# Reading a Nanobody Interface on a Glycerol Operon Regulator

## The target and its site

The target is the glycerol operon regulatory protein from *Paenibacillus larvae*, a bacterial transcription regulator. The sequence used here may be only one domain of it.

Target sequence: MTKVVDNMLKTLEKSLDLLEHFTEETPSWGVRELAKKMGLSHSIVYRILATYKKRGYLRQNPDTKKYELGLKFWGFGRLVQVG

The binder is a nanobody, a single antibody domain that meets its target mainly through three loops, CDR1, CDR2 and CDR3.

Starting binder sequence: QVQLVESGGGLVQAGGSLRLSCAASGSTYSFLFMGWYRQAPGKQRDFLAVISKGGDTEYADSVKGRFTISRDNAKNTAYLQMNSLKVEDTAVYYCAAMRISELRISYWGQGTQVTVSS

Structure prediction before any mutation:
């Protein structure tokens, strides 16, 4: 275990924590409101959201500019379904 | 007591069109994802289309250009417009909805029969 490993895990943990804020009850988030909710800088939250958007995990609503879960999660749901 | 109820199936000639509806009841929220599947006799249930609450869609290659999924979030209802139907489209059509907390398809409808005659 090293400080480098701890830093990488903490960034990953923040990125995973961010996803958990997207629920049926609160399905969309803007950068500013999510940063406030998580106690993180706007710059960090923006970079995480942009990364997820680039990889298809999040979509950005073109009208509201807020982020929402992308169709990749439907795909995962198909894969984890046990018939 | 979430229930999905499909309607709009029936018998249609090849080249024809049908519009299926799937009404969700018993939910206090709109589903993030709703989709359509079908199952022909002796075959596995095949994915056809999915739509997100925000309106993003994805289709199976076999139906692209012929089928269109849409939804009305206020009515908690999804639709499948099926055009240029072929005999090979004959199947029971199922509506599906995912509850993201379970990360799986949580609800299935009972199915509606679509029969395409030559």
């Amino acid at each position: 275990m090293t400080k480098v490993v701890d830093n990488m895990l903490k960034t990953l943990e923040k990125s995973l924590d961010l996803l958990e804020h997207f629920t049926e009850e609160t399905p969309s988030w803007g950068v500013r409101e999510l940063a406030k909710k998580m106690g993180l800088s706007h710059s960090i939250v923006y970079r995480i959201l942009a990364t997820y958007k680039k990889r298809g995990y999040l979509r950005q609503n073109p009208d509201t500019k807020k982020y929402e879960l992308g169709l990749k999660f439907w795909g995962f749901g198909r894969l984890v379904q046990v018939g | 007591q979430v229930q999905l109820v499909e309607s709009g199936g029936g018998l249609v000639q090849a080249g024809g069109s049908l519009r299926l509806s799937c009404a969700a009841s018993g939910s206090t929220y709109s589903f993030l994802f709703m989709g359509w599947y079908r199952q022909a006799p002796g075959k596995q249930r095949d994915f056809l289309a999915v739509i997100s609450k925000g309106g993003d869609t994805e289709y199976a290659d076999s139906v692209k250009g012929r089928f269109t999924i849409s939804r009305d979030n206020a009515k908690n209802t999804a639709y499948l417009q099926m055009n240029s139907l072929k005999v090979e489209d004959t199947a029971v059509y199922y509506c599906a909805a995912m509850r993201i907390s379970e990360l799986r398809i949580s609800y299935w409808g009972q199915g509606t029969q679509v029969t395409v005659s030559s």

Residues are numbered sequentially along each chain, not by an antibody scheme. Every structure and every outcome below is computed by a structure prediction model; no assay has measured any of it.

The site on the target mixes two characters. One part is greasy and aromatic: Leu69, Leu71, Phe73 and Trp74. Around it lie charged and polar residues: Glu24, Arg59, Glu68, Arg78 and Gln81. In the starting model, the binder's Phe33 (CDR1) covers much of the greasy part, while its Asp56 (CDR2) forms a salt bridge with the target's Arg59. CDR3 runs along the target's Trp74, Gly77 and Gln81.

Each mutant is built on the running best and compared with it. If the modelled interface improves, its edits are carried forward; otherwise they are dropped.

## The CDR2 tip and the CDR3 flank

The first mutant carries Gly54Phe, at the tip of CDR2. Gly54 has no side chain to offer and makes only slight contact with the target's Arg59 and Glu68. With the edit, the modelled interface improves, and Phe54 joins the running best. The new ring lies against the target's Pro27, Arg59 and Glu68. Elsewhere, the binder's Arg99 gains a salt bridge with the target's Glu24, while Phe33 loses Leu69 and Val50 loses Leu71. A likely reason for the gain is the added nonpolar surface where glycine had none.

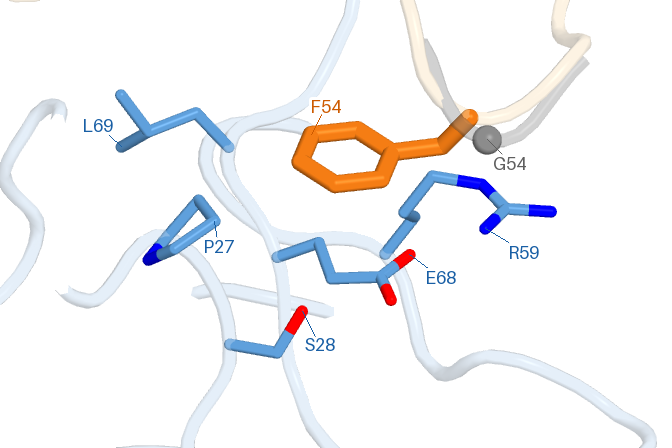
Close-up of Gly54Phe, with the old side chain in gray, the new one in orange, and the target's Pro27, Ser28, Arg59, Glu68 and Leu69 in blue. These views use one predicted model apiece and draw its polar contacts as dashes; the text follows the consensus of the predictions, so the two can differ.

The next mutant combines Glu58Met + Ala96Asn + Arg104Met. Glu58, in CDR2, grazes the target's Leu71; Ala96, in CDR3, has no steady contact; Arg104, also in CDR3, grazes Gly77 and Val80. Together the edits improve the modelled interface, and all three are kept. Met58 now covers the target's Leu71 and Trp74, and Met104 rests on Val80, while Asn96 still touches nothing steadily. The binder's Ser106 also gains a hydrogen bond to Gln81. Replacing charged side chains with nonpolar ones beside nonpolar residues probably helps, but the three edits are not separated.

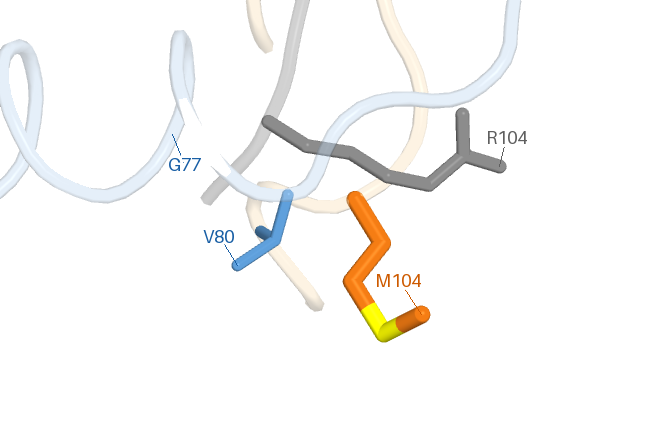
Close-up of Arg104Met, with the target's Gly77 and Val80.

Phe54Lys returns to the CDR2 tip, where Phe54 lies on the target's Pro27, Arg59 and Glu68. This time the modelled interface deteriorates severely, and Phe54 stays. The model gives no dependable placement for the mutant, so there are no new contacts to read. Lysine gives up the aromatic ring and brings a positive charge near the target's Arg59, a plausible cause even though Glu68 is also close.

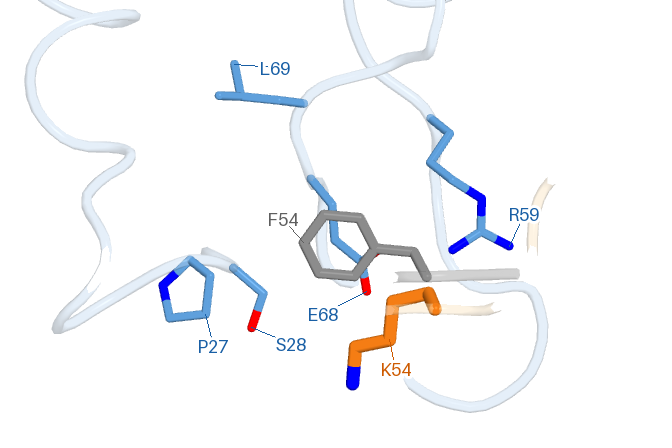
Close-up of Phe54Lys, with the target's Pro27, Ser28, Arg59, Glu68 and Leu69.

Two CDR3 edits follow, Leu103His + Ile105Leu. Leu103 sits against the target's Phe73, whereas Ile105 has no steady contact in the running best. The modelled interface improves, and both edits are carried forward. Yet His103 makes no steady contact, and Leu105 only grazes the target's Val82. Nearby, Arg99 settles against Glu24 and Met104 reaches Gly77 and Gln81, while Ile100 lets go of Thr23, Glu24 and Leu69. The contacts do not clearly explain the gain, nor show which edit matters.

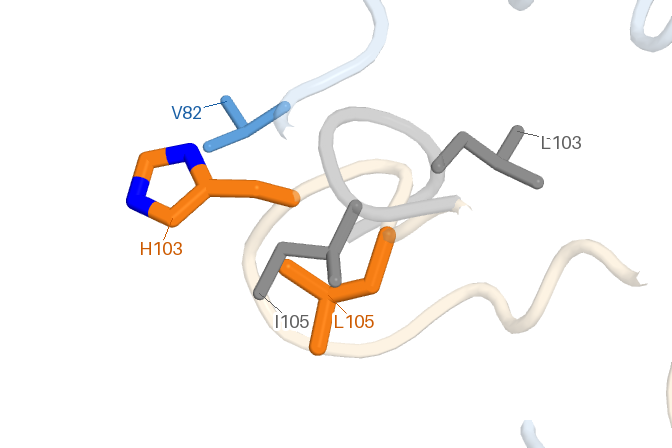
Close-up of Leu103His + Ile105Leu, with the old binder laid onto the new pose and the target's Val82 shown.

## The CDR1 center and its CDR2 neighbors

Phe33Leu + Met58Val trims two neighboring side chains. Phe33 covers the target's Leu71, Phe73 and Trp74; Met58 covers Leu71 and Trp74. The result is a large deterioration of the modelled interface, and the running best is unchanged. No reliable pose comes back. Both replacements are smaller, so they may cover the greasy patch less well, but this pair cannot say which one does the harm.

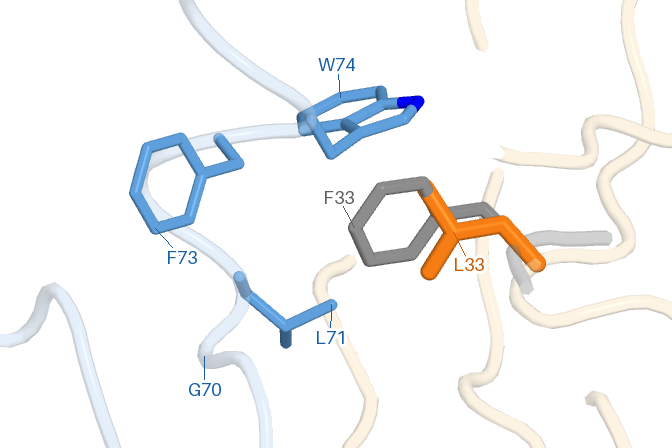
Close-up of Phe33Leu, with the target's Gly70, Leu71, Phe73 and Trp74.

Ser52Thr adds a single methyl group in CDR2, at a residue that just brushes the target's Leu71. For so small an edit the effect is large: the modelled interface deteriorates sharply, and Ser52 is retained. Thr52 actually makes fuller contact with Leu71, and the binder's Tyr37 gains a hydrogen bond to the target's Arg78. The contacts therefore offer no explanation.

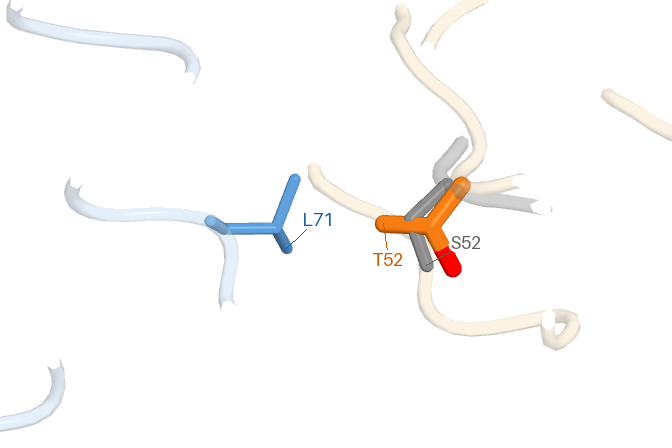
Close-up of Ser52Thr, with the target's Leu71.

Tyr29Arg + Phe33Met changes two CDR1 residues. Tyr29 lies against the target's Glu24, and Phe33 holds its place over Leu71, Phe73 and Trp74. The modelled interface again deteriorates by a wide margin, so both original residues remain. There is no trustworthy pose to inspect. Arginine's charge should be compatible with Glu24, so losing the ring at position 33 is one candidate cause, though the pair leaves it untested.

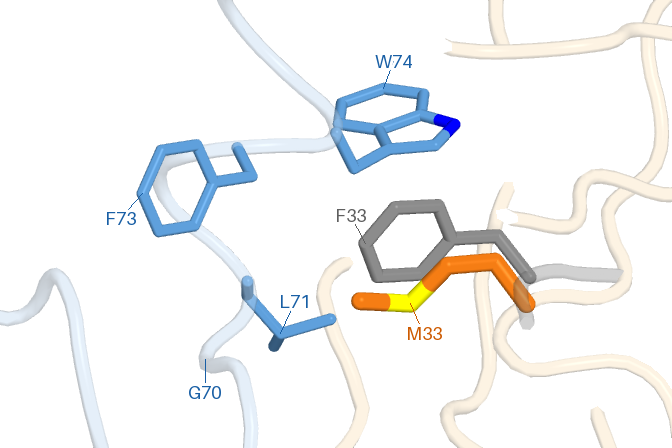
Close-up of Phe33Met, with the target's Gly70, Leu71, Phe73 and Trp74.

## CDR2 and CDR3 edited together

Phe54Gly + Met58Ala + Met104Arg cuts back three contact residues. In the running best, Phe54 covers the target's Pro27, Arg59 and Glu68, and its backbone hydrogen-bonds to Arg59. Met58 covers Leu71 and Trp74. Met104 lies on Gly77 and Gln81 and shares a backbone-to-backbone hydrogen bond with Val82. The modelled interface deteriorates, and none of the edits is kept. Gly54 retains only the backbone bond, Ala58 grazes Leu71, and Arg104 has no steady contact. Ser106 also loses its backbone bond with Val82, although Phe33 gains Gly70 and Phe47 gains Arg78. The lost nonpolar surface is a reasonable suspect, shared among three edits.

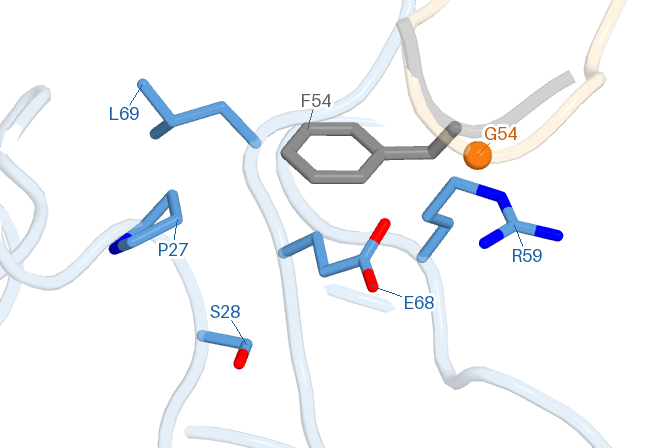
Close-up of Phe54Gly, with the target's Pro27, Ser28, Arg59, Glu68 and Leu69.

Phe33Ile + Phe54Arg + Met98Asp spans all three CDRs. Phe33 and Phe54 have the roles already described, and Met98, in CDR3, rests on the target's Arg78 and Gln81. The modelled interface deteriorates greatly, leaving the running best in place. With no dependable pose, only the chemistry can be judged: two aromatic rings and a nonpolar chain are gone, and their separate costs are unknown.

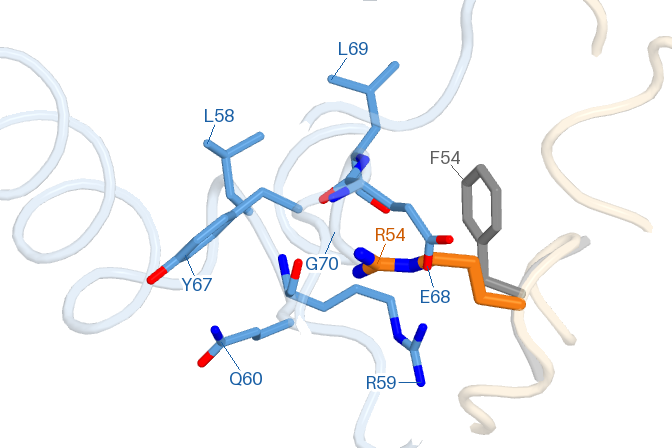
Close-up of Phe54Arg, with the mutant laid onto the earlier design's pose and the target's Leu58, Arg59, Gln60, Tyr67, Glu68, Leu69 and Gly70 shown.

Val50Met + Asp56Trp edits the middle of CDR2. Val50 touches the target's Trp74; Asp56 touches Arg59 and Leu71 and forms the salt bridge with Arg59. A large deterioration of the modelled interface follows, and both edits are dropped. The mutant's pose is too uncertain to give contacts. Tryptophan has no negative charge to pair with Arg59, which may contribute, but Val50Met is not ruled out.

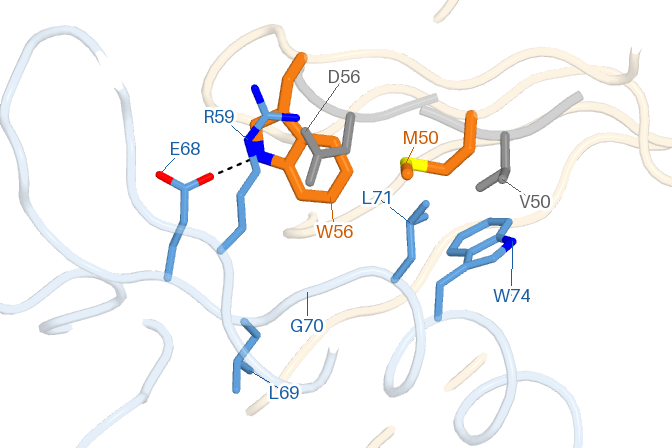
Close-up of Val50Met + Asp56Trp, with the target's Arg59, Glu68, Leu69, Gly70, Leu71 and Trp74.

Val50Ile + Phe54Arg + Asp56Leu touches the same stretch, where Val50 meets Trp74, Phe54 covers Pro27, Arg59 and Glu68, and Asp56 pairs with Arg59. The modelled interface deteriorates heavily, and the running best stands. Again no pose can be trusted. Near the target's Arg59, this mutant removes a negative charge and adds a positive one, an unfavorable swap on charge alone, though the shares of the three edits stay unknown.

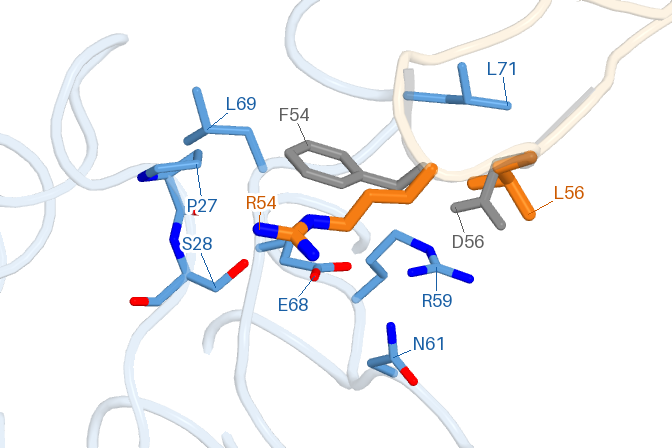
Close-up of Phe54Arg + Asp56Leu, with the mutant laid onto the earlier design's pose and the target's Pro27, Ser28, Arg59, Asn61, Glu68, Leu69 and Leu71 shown.

Phe54Arg + Met58Glu + Ser106Gly comes next. Phe54 and Met58 keep their contacts from before, while Ser106, late in CDR3, touches and hydrogen-bonds to the target's Gln81 and shares a backbone-to-backbone bond with Val82. The modelled interface is much worse for the change, and nothing is carried forward. The prediction yields no firm contacts. Charge replaces nonpolar surface at two positions, a probable but unseparated cause.

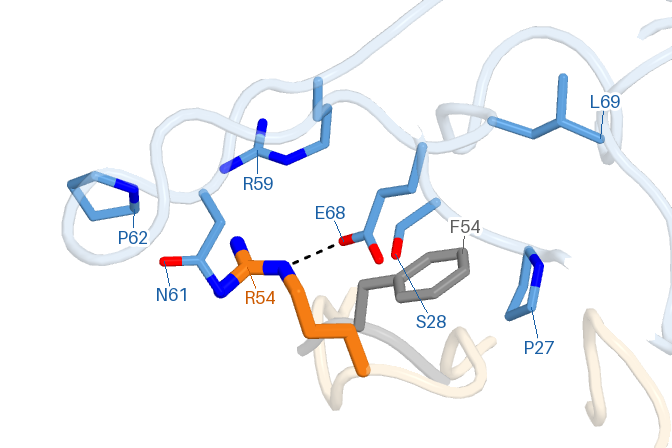
Close-up of Phe54Arg, with the target's Pro27, Ser28, Arg59, Asn61, Pro62, Glu68 and Leu69.

## The CDR2 strand and the end of CDR3

Ser52Arg places a long, charged side chain where serine only brushes the target's Leu71. The modelled interface deteriorates strongly, and Ser52 stays. No confident placement is returned. Arginine's bulk and charge beside a leucine could be to blame.

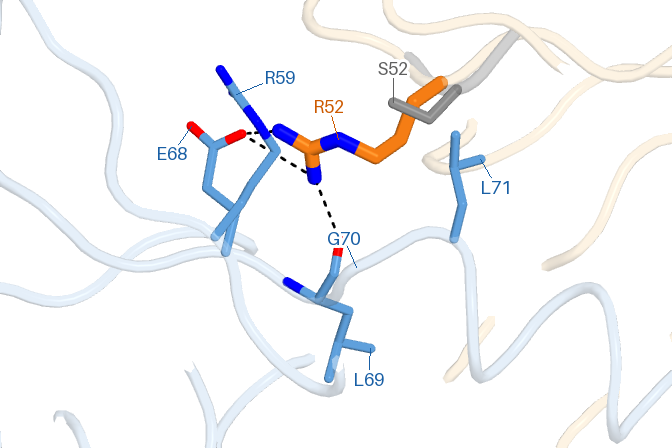
Close-up of Ser52Arg, with the target's Arg59, Glu68, Leu69, Gly70 and Leu71.

Phe54Tyr + Met104Gly keeps a ring at position 54 but strips the side chain from 104. Phe54 covers Pro27, Arg59 and Glu68; Met104 covers Gly77 and Gln81 and bonds through its backbone to Val82. The modelled interface deteriorates markedly, so neither edit is retained. Tyr54 still meets the target's Arg59 and Glu68 but loses Pro27 and the backbone bond to Arg59. Gly104 only grazes Gln81, and the backbone bonds from 104 and 106 to Val82 disappear. Phe47 gains Arg78 and Ile100 gains Leu69, without rescuing the prediction. Lost nonpolar contact fits both positions, so neither can be singled out.

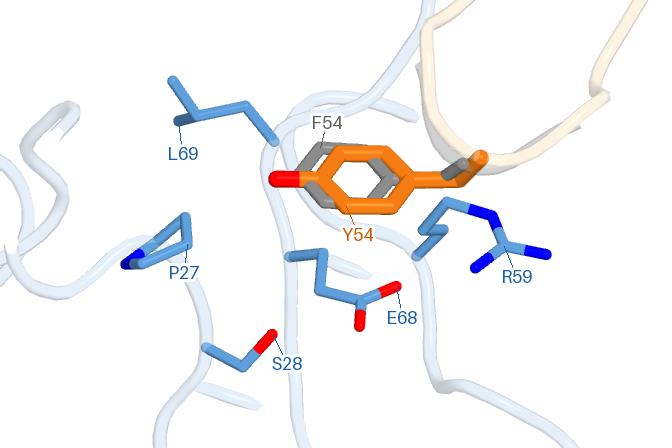
Close-up of Phe54Tyr, with the target's Pro27, Ser28, Arg59, Glu68 and Leu69.

Thr57Val + Met98Glu pairs a residue that grazes the target's Leu71 with one that rests on Arg78 and Gln81. The modelled interface deteriorates by a large amount, and both edits are set aside. Val57 grazes Leu71 just as threonine did, while Glu98 only skims Trp74. Met104 loses Gln81 and its backbone bond with Val82, and Ser106 no longer rests on Gln81. The contacts point toward Met98Glu, where a charged group replaces a nonpolar one, but they do not prove it.

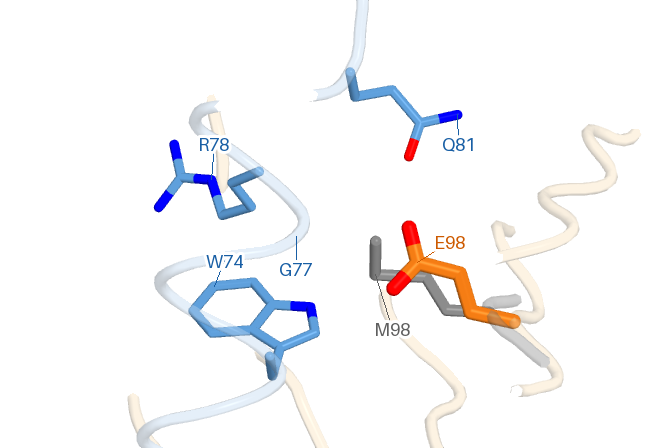
Close-up of Met98Glu, with the target's Trp74, Gly77, Arg78 and Gln81.

Ser106Phe stands alone. Ser106 touches and hydrogen-bonds to the target's Gln81 and pairs with Val82 through its backbone. The modelled interface deteriorates, and serine is kept. Phe106 does lie on Gly77 and Gln81, but both hydrogen bonds are gone, and Met104 loses Gln81 and its own backbone bond with Val82. Here extra aromatic surface apparently fails to repay the lost polar contacts.

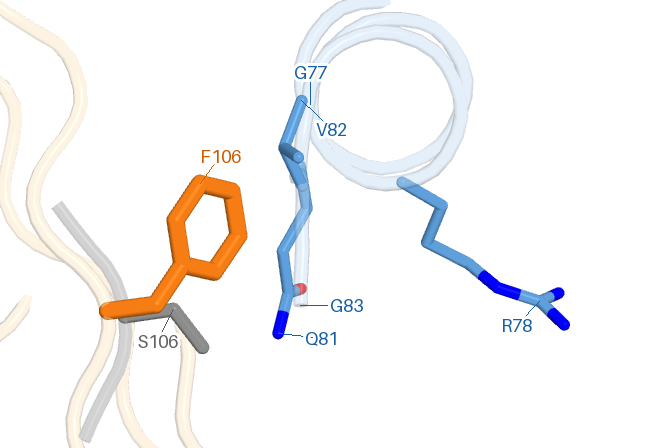
Close-up of Ser106Phe, with the target's Gly77, Arg78, Gln81, Val82 and Gly83.

Thr57Phe puts a large ring where threonine grazes the target's Leu71. The modelled interface holds about level, so the running best is not replaced. Phe57 also only grazes Leu71, which suggests that the ring finds little of the target to cover.

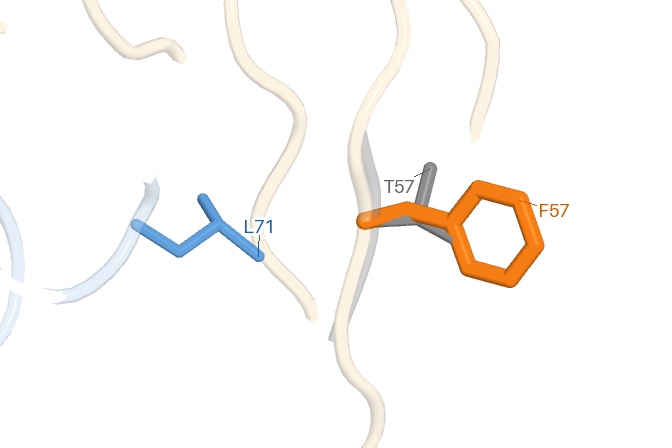
Close-up of Thr57Phe, with the target's Leu71.

## The best design

The overall best is the mutant that added Leu103His + Ile105Leu to the earlier Gly54Phe, Glu58Met, Ala96Asn and Arg104Met. Its modelled interface is far better than the starting one, and the pose is predicted with confidence.

Final binder sequence: QVQLVESGGGLVQAGGSLRLSCAASGSTYSFLFMGWYRQAPGKQRDFLAVISKFGDTMYADSVKGRFTISRDNAKNTAYLQMNSLKVEDTAVYYCNAMRISEHMLSYWGQGTQVTVSS

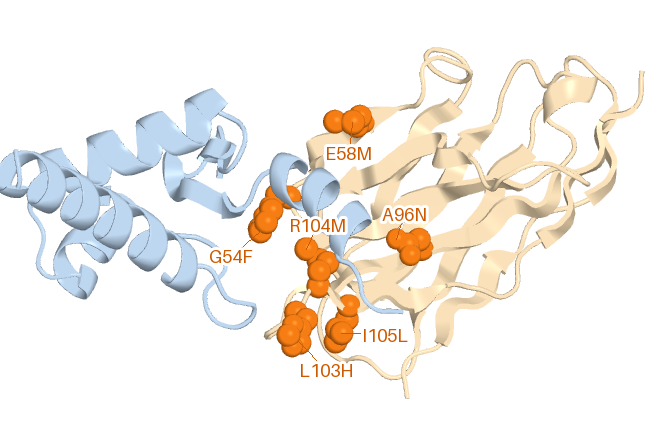
The whole final complex, with the target in pale blue, the binder in pale orange, and the side chains that differ from the start as orange spheres.

## What this target wants from a binder

The predictions favor an aromatic, nonpolar side chain at binder position 54, over the target's Pro27, Arg59 and Glu68. Phenylalanine beat glycine directly, and lysine alone was much worse. Arginine and tyrosine appeared only in losing combinations, so the case against them is weaker.

Over the target's Leu71, Phe73 and Trp74, the predictions favor keeping Phe33 and Met58. Leucine, methionine and isoleucine at 33, and valine, alanine and glutamate at 58, all sat in mutants that lost, though always alongside other edits. The same caution applies to Val50, and to Asp56, whose negative charge suits the target's Arg59.

Along CDR3, methionines at 98 and 104 appear to suit the stretch from Gly77 to Val82; acidic residues at 98, and arginine or glycine at 104, came only in losing combinations. Ser106 is better supported: a small polar residue keeps the hydrogen bonds to Gln81 and Val82 that phenylalanine loses.

Position 52 is best left as serine, since threonine and arginine each did great harm alone, the former for no visible reason. Position 57 tolerates phenylalanine but gains nothing from it. The benefit of His103 and Leu105 is predicted only for the pair, and Asn96 has no demonstrated role.

In short, the predictions favor nonpolar cover over the greasy center, a negative charge facing Arg59, and small polar contacts near Gln81. They warn against putting positive charge at the CDR2 tip, and against assuming that a larger side chain is always a better one.